# Fitting a helical minibinder to a NusG-like domain

A phenylalanine on a loop lay at the heart of the binding site on this target, a NusG-like N-terminal domain-containing protein from Mesonia. Other aromatic side chains surrounded it, and a nearby helix offered both hydrophobic residues and glutamates.

Target sequence: MGWMAVYVKSRAEKKVAAQLQQQGVEVFCPLKTEIRQWSDRKKKLEVPYFPSYVFTAVQNEKSRLSILQTNGVVGFVHWLGKPAVISDAEMQEVMRFFEAYPTEQICINTFETGQLVAITTGMMKGKRGEILQHSKKYAVVAIEQLGFVLRVKVPKTAIS

Starting minibinder, 87 residues: QSKKSSAFVLLPILLRFGMDFLDNPDKAKDFLELIARLFKRNGFISDKEYDELMEKIKKAYESDEDGQYEAFLEIMEELLEILEKNQ

Folding the sequences together gives this model.
């Protein structure tokens, strides 16, 4: 049948992926390493690259039903009223991309989120958004565009 | 019709979270190339548009950090606009 995207409850991605693997379902749920710093402590977390999504190879109707009944699964992602099917070739290209790079560590300071800013230069000039995190040189800004929320990393010199 | 359905699920998900790759130039470059290949495979861009995009990516990642950043955002914006027009 092919690959399908499964929408899952927030922060249940790893648990759902593990449960599906135990059922013999082939899954793709790539993780990244985040280092979060609270005051004088650091915590290392593995978080999904795609929050709320797990990709699954669906072989037949029995497998599809079993996936739907797994705790934490909300449902399959649909396109035009039918479950969207992703070809094996496309999924293999995506999986190869994630396999080619080691897990990177990202230091996220969550205590400085929420500030609203405007982007003052570049292709995103005039866009406004909320700072999700920032570093020495850059800020990651959440911007809504075309029904998506983009996480845009911008130089601090390009925001106000 | 049905062939384009995977593109309208997979590509928006990839593009939505693609900014996470900006801090690793090699990964960011490979990500943009992956997306360009998927757009070409699904017929959203012509062979000529694909070649132009691949050259733009190549030149951007031969430049400094500011050039890489600007090109990444420009290409992502262009790809999102193309995806919207094909819905």
């Amino acid at each position: 049948m092919g690959w399908m995207a499964v929408y899952v409850k927030s922060r249940a991605e790893k648990k759902v992926a593990a449960q599906l693997q135990q059922q013999g379902v082939e899954v793709f749920c790539p993780l990244k390493t985040e280092i979060r710093q609270w005051s004088d402590r650091k915590k290392k977390l593995e978080v999904p690259y795609f929050p709320s999504y797990v990709f699954t190879a669906v072989q037949n109707e029995k497998s599809r039903l079993s996936i739907l009944q797994t705790n934490g699964v909300v449902g399959f992602v649909h396109w035009l009223g039918k479950p969207a099917v992703i070809s094996d070739a496309e999924m293999q290209e995506v999986m190869r991309f994630f396999e080619a790079y080691p897990t990177e560590q990202i230091c996220i300071n969550t205590f400085e989120t929420g500030q609203l800013v405007a982007i003052t230069t570049g292709m995103m000039k005039g866009k406004r958004g909320e700072i999700l995190q920032h570093s020495k040189k850059y800020a990651v800004v959440a911007i809504e565009q075309l029904g998506f929320v983009l996480r845009v990393k911008v130089p601090k010199t390009a925001i106000s | 019709q049905s062939k384009k359905s995977s593109a309208f699920v997979l590509l928006p998900i990839l593009l939505r979270f693609g900014m996470d790759f900006l801090d690793n130039p090699d990964k960011a470059k490979d990500f943009l190339e992956l997306i360009a290949r998927l757009f070409k495979r699904n017929g959203f861009i012509s062979d000529k548009e694909y070649d132009e995009l691949m050259e733009k990516i190549k030149k951007a990642y031969e430049s400094d950090e500011d050039g890489q950043y600007e090109a990444f955002l420009e290409i992502m914006e262009e790809l999102l606009e193309i995806l919207e027009k094909n819905q």

None of these binders was made or assayed, so every structure and every effect on binding is a computed prediction. Each round mutated the running best and was compared with it.

## Helix 1 and the aromatic patch

In round 1, I13V in the binder's first helix was predicted to be deleterious. Ile13 had nestled against the target's Phe50, Tyr53 and Phe55, whereas valine reached only Phe50. Valine is one carbon smaller and probably left this aromatic patch underfilled.

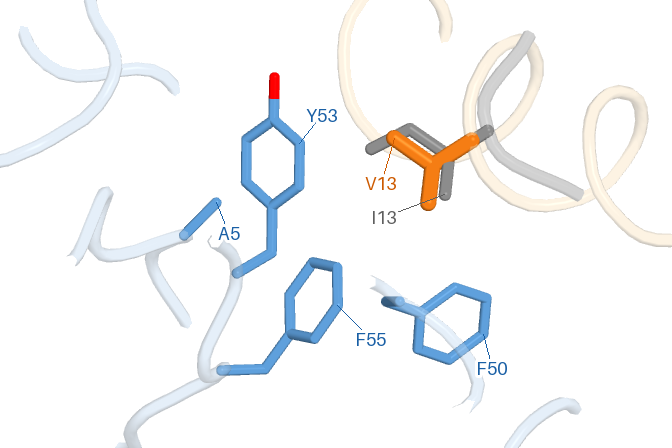
I13V beside target Phe50, Tyr53 and Phe55, with the old side chain in gray, the new one in orange and target residues in blue. Dashes in these pictures mark polar contacts in a single prediction; only those that persist from model to model count as bonds in the text.

Round 2 tried D20S, which came out neutral in the prediction. Binder Asp20 had formed a salt bridge with target Lys32, while serine only grazed Lys32 and Tyr49. The charge pair therefore seemed dispensable, as exposed salt bridges often are. Like every neutral mutation, this one was not carried forward.

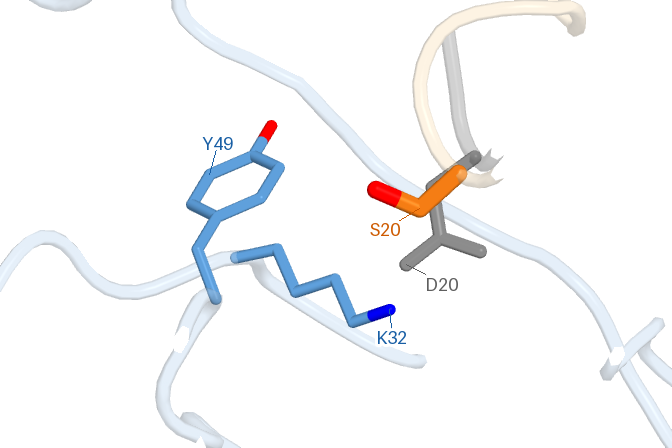
D20S with target Lys32 and Tyr49.

The prediction for F8P/I13E, in round 3, was deleterious. Proline kept position 8 against target Trp79, but Glu13 lost target Phe55, and the binder shifted. Proline can distort a helix, and a carboxylate is costly to bury among aromatic rings, so either mutation could have been responsible.

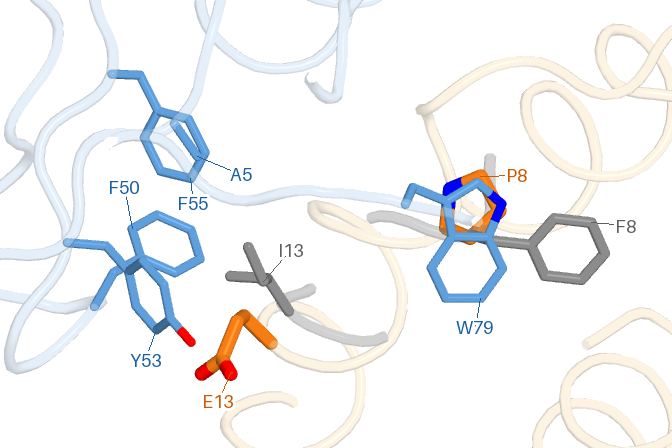
F8P/I13E with target Phe50, Tyr53, Phe55 and Trp79.

F21I, in round 4, was predicted to be neutral. Binder Phe21 had rested against the target's Tyr49, Phe97 and Phe98, and isoleucine kept only a light touch on Phe97. A new salt bridge between binder Asp20 and target Arg151 may have offset the lost packing.

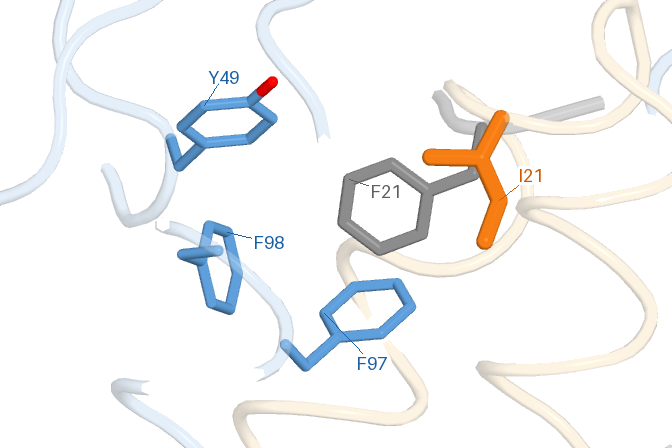
F21I with target Tyr49, Phe97 and Phe98.

Round 5 brought F17N, which was predicted to be beneficial and became the running best. Binder Phe17 had contacted the target's Phe50, Pro51 and Arg151, while asparagine met only Phe50. These contacts alone did not explain the gain, though a smaller side chain may have let helix 1 settle more comfortably.

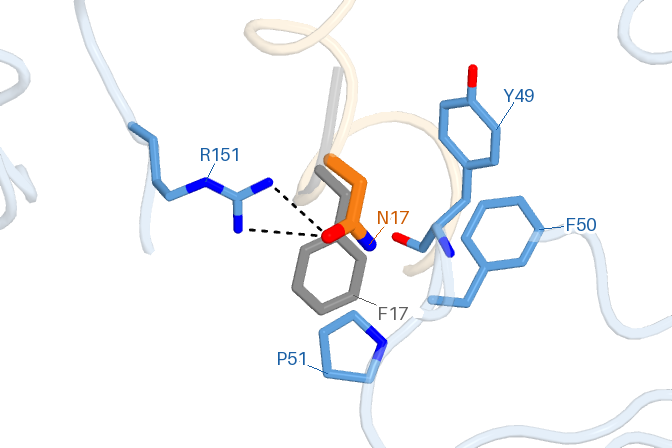
F17N with target Phe50, Pro51 and Arg151.

## Helix 2 and its neighbours

In round 6, K27M/L80P had a beneficial predicted effect, and both mutations were carried forward. On helix 2, Lys27 had hydrogen-bonded to target Tyr49 and lain against Phe97 and Tyr101. Methionine packed against all of these rings, and its backbone hydrogen-bonded to Tyr101. On helix 4, proline gave up the contact that Leu80 had made with target Leu150.

Elsewhere, binder Asp23, Tyr69 and Gln87 gained contacts with target Lys136, Tyr138 and Trp79, respectively. A flexible, uncharged side chain plausibly suited the aromatic surroundings of position 27, but neither mutation was tried alone, so neither could take the credit.

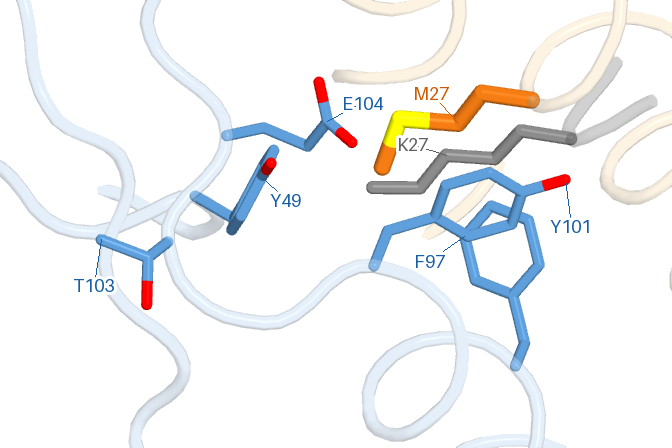
K27M with target Tyr49, Phe97 and Tyr101.

A7S, on helix 1, was computed to be neutral in round 7. Neither alanine nor serine made a lasting contact with the target, so the added hydroxyl apparently had no partner there.

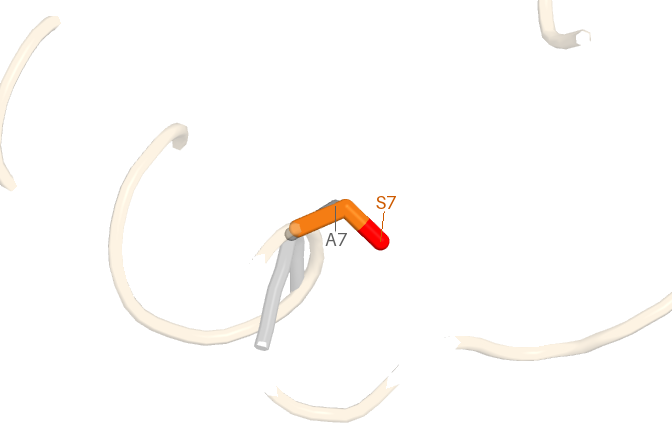
A7S, with no target residue near enough to be drawn.

Round 8 introduced L34D on helix 2, and the predicted effect was strongly deleterious. Leu34 had sat against Glu93, Val94 and Phe97 on the target's helix. The aspartate variant could not be placed on the target with any confidence. The likely cause was a negative charge replacing hydrophobic packing right beside a glutamate.

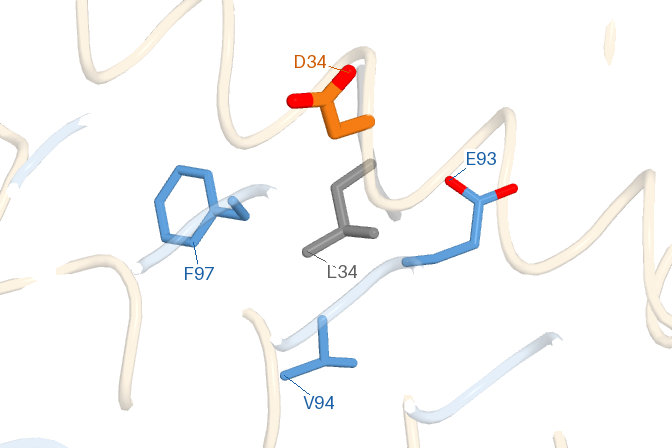
L34D, overlaid on the earlier design's pose, with target Glu93, Val94 and Phe97.

For D26E, in round 9, the prediction was neutral. Binder Asp26, early in helix 2, had leaned on target Tyr101 and hydrogen-bonded to it through its backbone. Glutamate lost the packing but kept the bond, which does not require a particular side chain.

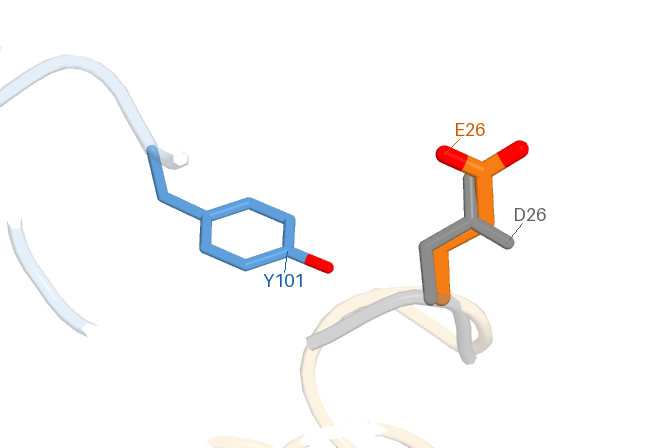
D26E with target Tyr101.

## The middle and end of helix 1, and the flanking contacts

Round 10 tested L14N, which was predicted to be strongly deleterious. Binder Leu14 had spanned the target's Phe50 and Val94, whereas asparagine held on to neither. The binder shifted, pulling its Val9 off target Val77 and its Leu10 off target Phe55 and Ile86. New contacts, including a salt bridge from binder Asp23 to target Lys137, did not compensate. The leucine appeared to anchor the helix.

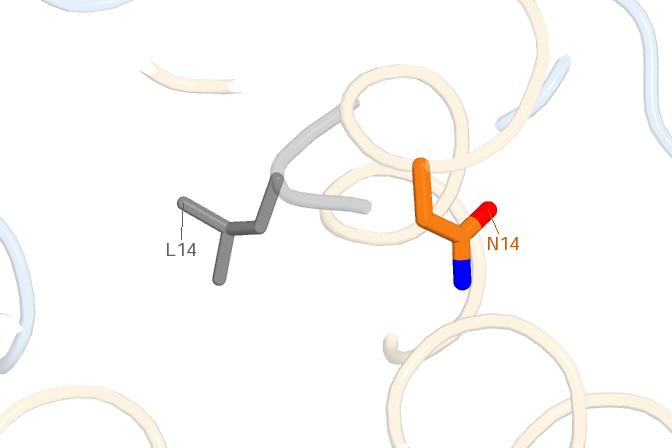
L14N, with the old binder overlaid on the new pose and no target residue close enough to show.

D20Q followed in round 11, was predicted to be beneficial, and joined the running best. Asp20 had made a salt bridge with target Lys32 and a backbone hydrogen bond to Lys136. Glutamine instead hydrogen-bonded to Lys32 and to the backbone of target Tyr49, while also packing against that tyrosine. Binder Met19 gained a contact with target Gln133 as well. Longer than aspartate or serine, and able both to donate and to accept hydrogen bonds, glutamine seemed well suited to linking Lys32 and Tyr49.

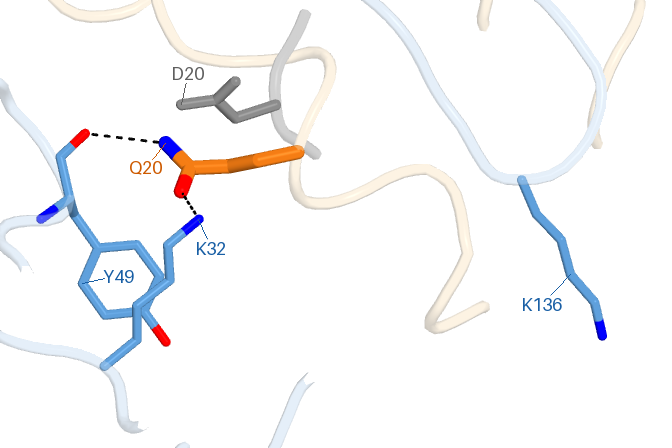
D20Q with target Lys32, Tyr49 and Lys136.

In round 12, Y69D on helix 4 gave a neutral prediction. Tyr69 had touched target Tyr138, and aspartate found no stable partner. Binder Asp26 and Gln87 also lost their packing against target Tyr101 and Trp79, respectively, which suggested that these outlying contacts contributed little.

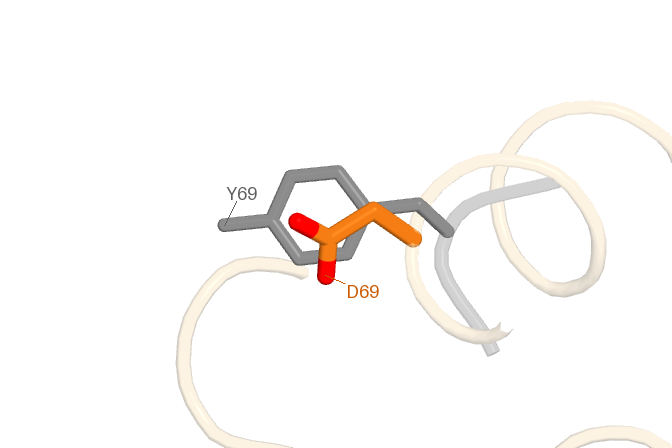
Y69D, with no target residue within drawing range.

The pair L14S/R41Q, in round 13, was predicted to be strongly deleterious. Ser14 lost target Val94 and only brushed Phe50. On helix 2, Arg41 had lain against target Glu90 and formed a salt bridge with Glu93, whereas glutamine scarcely reached Glu93. The binder moved, and its Gln20 lost the bond to the target's Tyr49 backbone. Given round 10, losing Leu14 could have been enough, and the cost of R41Q alone remained unknown.

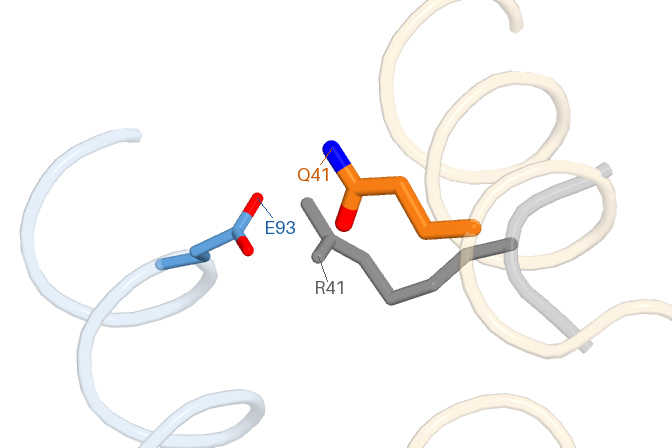
R41Q with target Glu93.

## Around the turn between helices 1 and 2

A neutral effect was predicted for D26N in round 14. Asparagine preserved both the backbone hydrogen bond and the packing that aspartate had made with target Tyr101, so the negative charge appeared unnecessary.

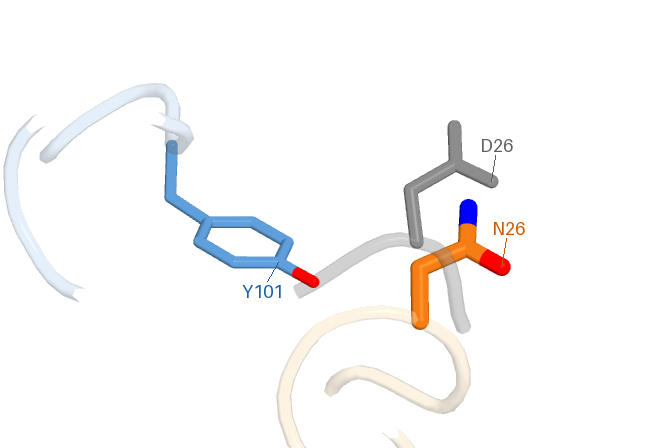
D26N with target Tyr101.

Round 15 made L22M, at the end of helix 1, with a neutral computed outcome. Leu22 had contacted target Ser135, whereas methionine just skimmed Tyr138, and binder Asp23 also came away from Ser135. This edge of the site seemed to tolerate looser packing.

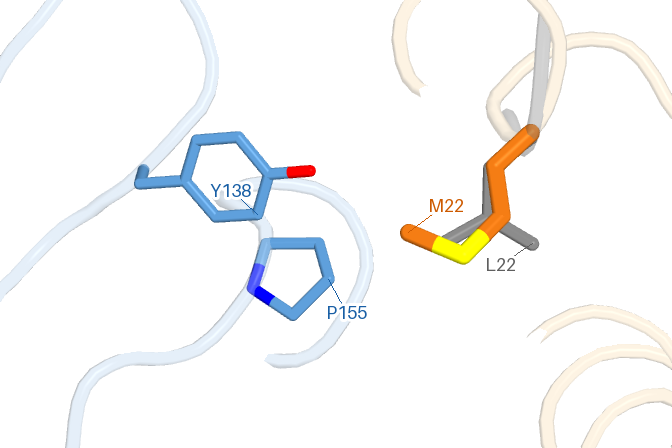
L22M with target Tyr138 and Pro155.

Q20L, in round 16, was predicted to be strongly deleterious. Leucine still lay against the target's Lys32 and Tyr49, but it could not make glutamine's hydrogen bonds, and the binder shifted. Since serine had been tolerated in place of aspartate, lost bonds were perhaps only part of the cost. A bulky nonpolar group may also have screened the lysine and the backbone from water.

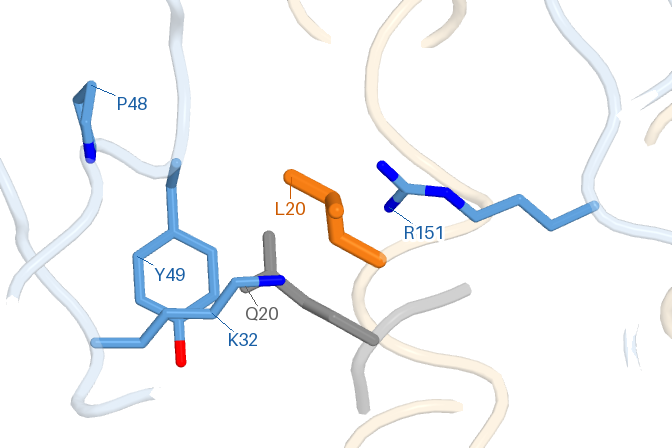
Q20L with target Lys32, Pro48, Tyr49 and Arg151.

In round 17, D26M was predicted to be neutral. Methionine gave up aspartate's packing against target Tyr101 but retained the backbone hydrogen bond. That bond survived in every variant at position 26, which probably explained why the side chain mattered so little.

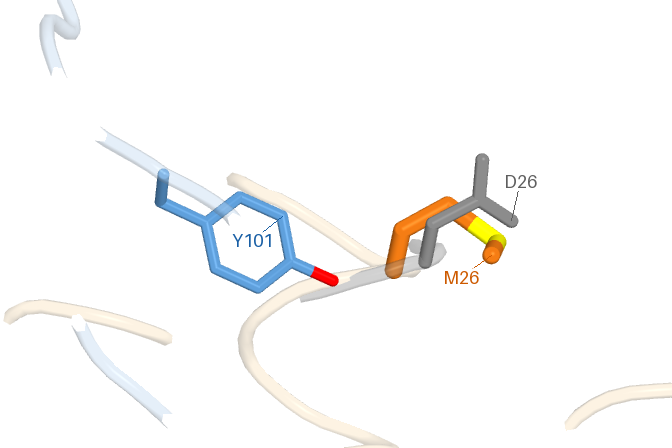
D26M with target Tyr101.

## The whole interface

The best design overall emerged from round 11 and carried F17N/D20Q/K27M/L80P. Together, these mutations were predicted to be strongly beneficial relative to the start, and the interface was modelled with confidence.

Final sequence: QSKKSSAFVLLPILLRNGMQFLDNPDMAKDFLELIARLFKRNGFISDKEYDELMEKIKKAYESDEDGQYEAFLEIMEELPEILEKNQ

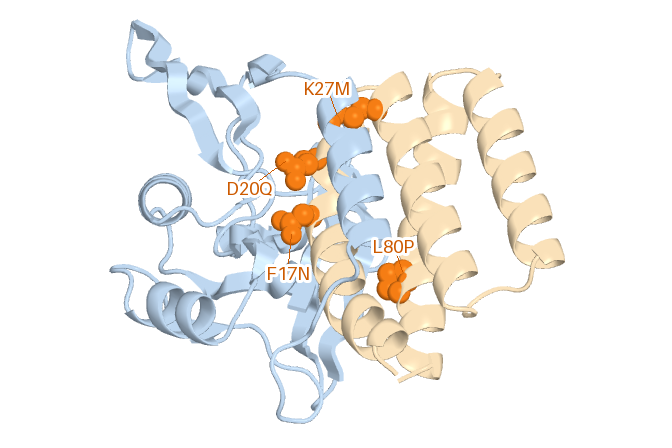
The final complex, with the target in pale blue, the binder in pale orange and the side chains that differ from the start as orange spheres.

The predictions favored an interface carried by binder helices 1 and 2, while most of helix 4's original contacts had disappeared by the end. At its core were large aliphatic side chains: Ile13 against the target's Phe50, Tyr53 and Phe55, Leu14 between Phe50 and Val94, and Leu34 against Val94 and Phe97. Binder Arg37 and Arg41 kept their salt bridges with target Glu93, although neither was tested alone.

Around that core, the predictions preferred asparagine to phenylalanine at binder position 17, and a glutamine at position 20 that could hydrogen-bond to target Lys32 and the Tyr49 backbone. Methionine at position 27, among the target's aromatic rings, was favored in combination with Pro80. Binder positions 7, 21, 22, 26 and 69 accepted the replacements tried without gain. The changes to avoid, by these predictions, were shortening Ile13, putting polar or charged residues into the hydrophobic core, and replacing the amide of Gln20 with a nonpolar side chain.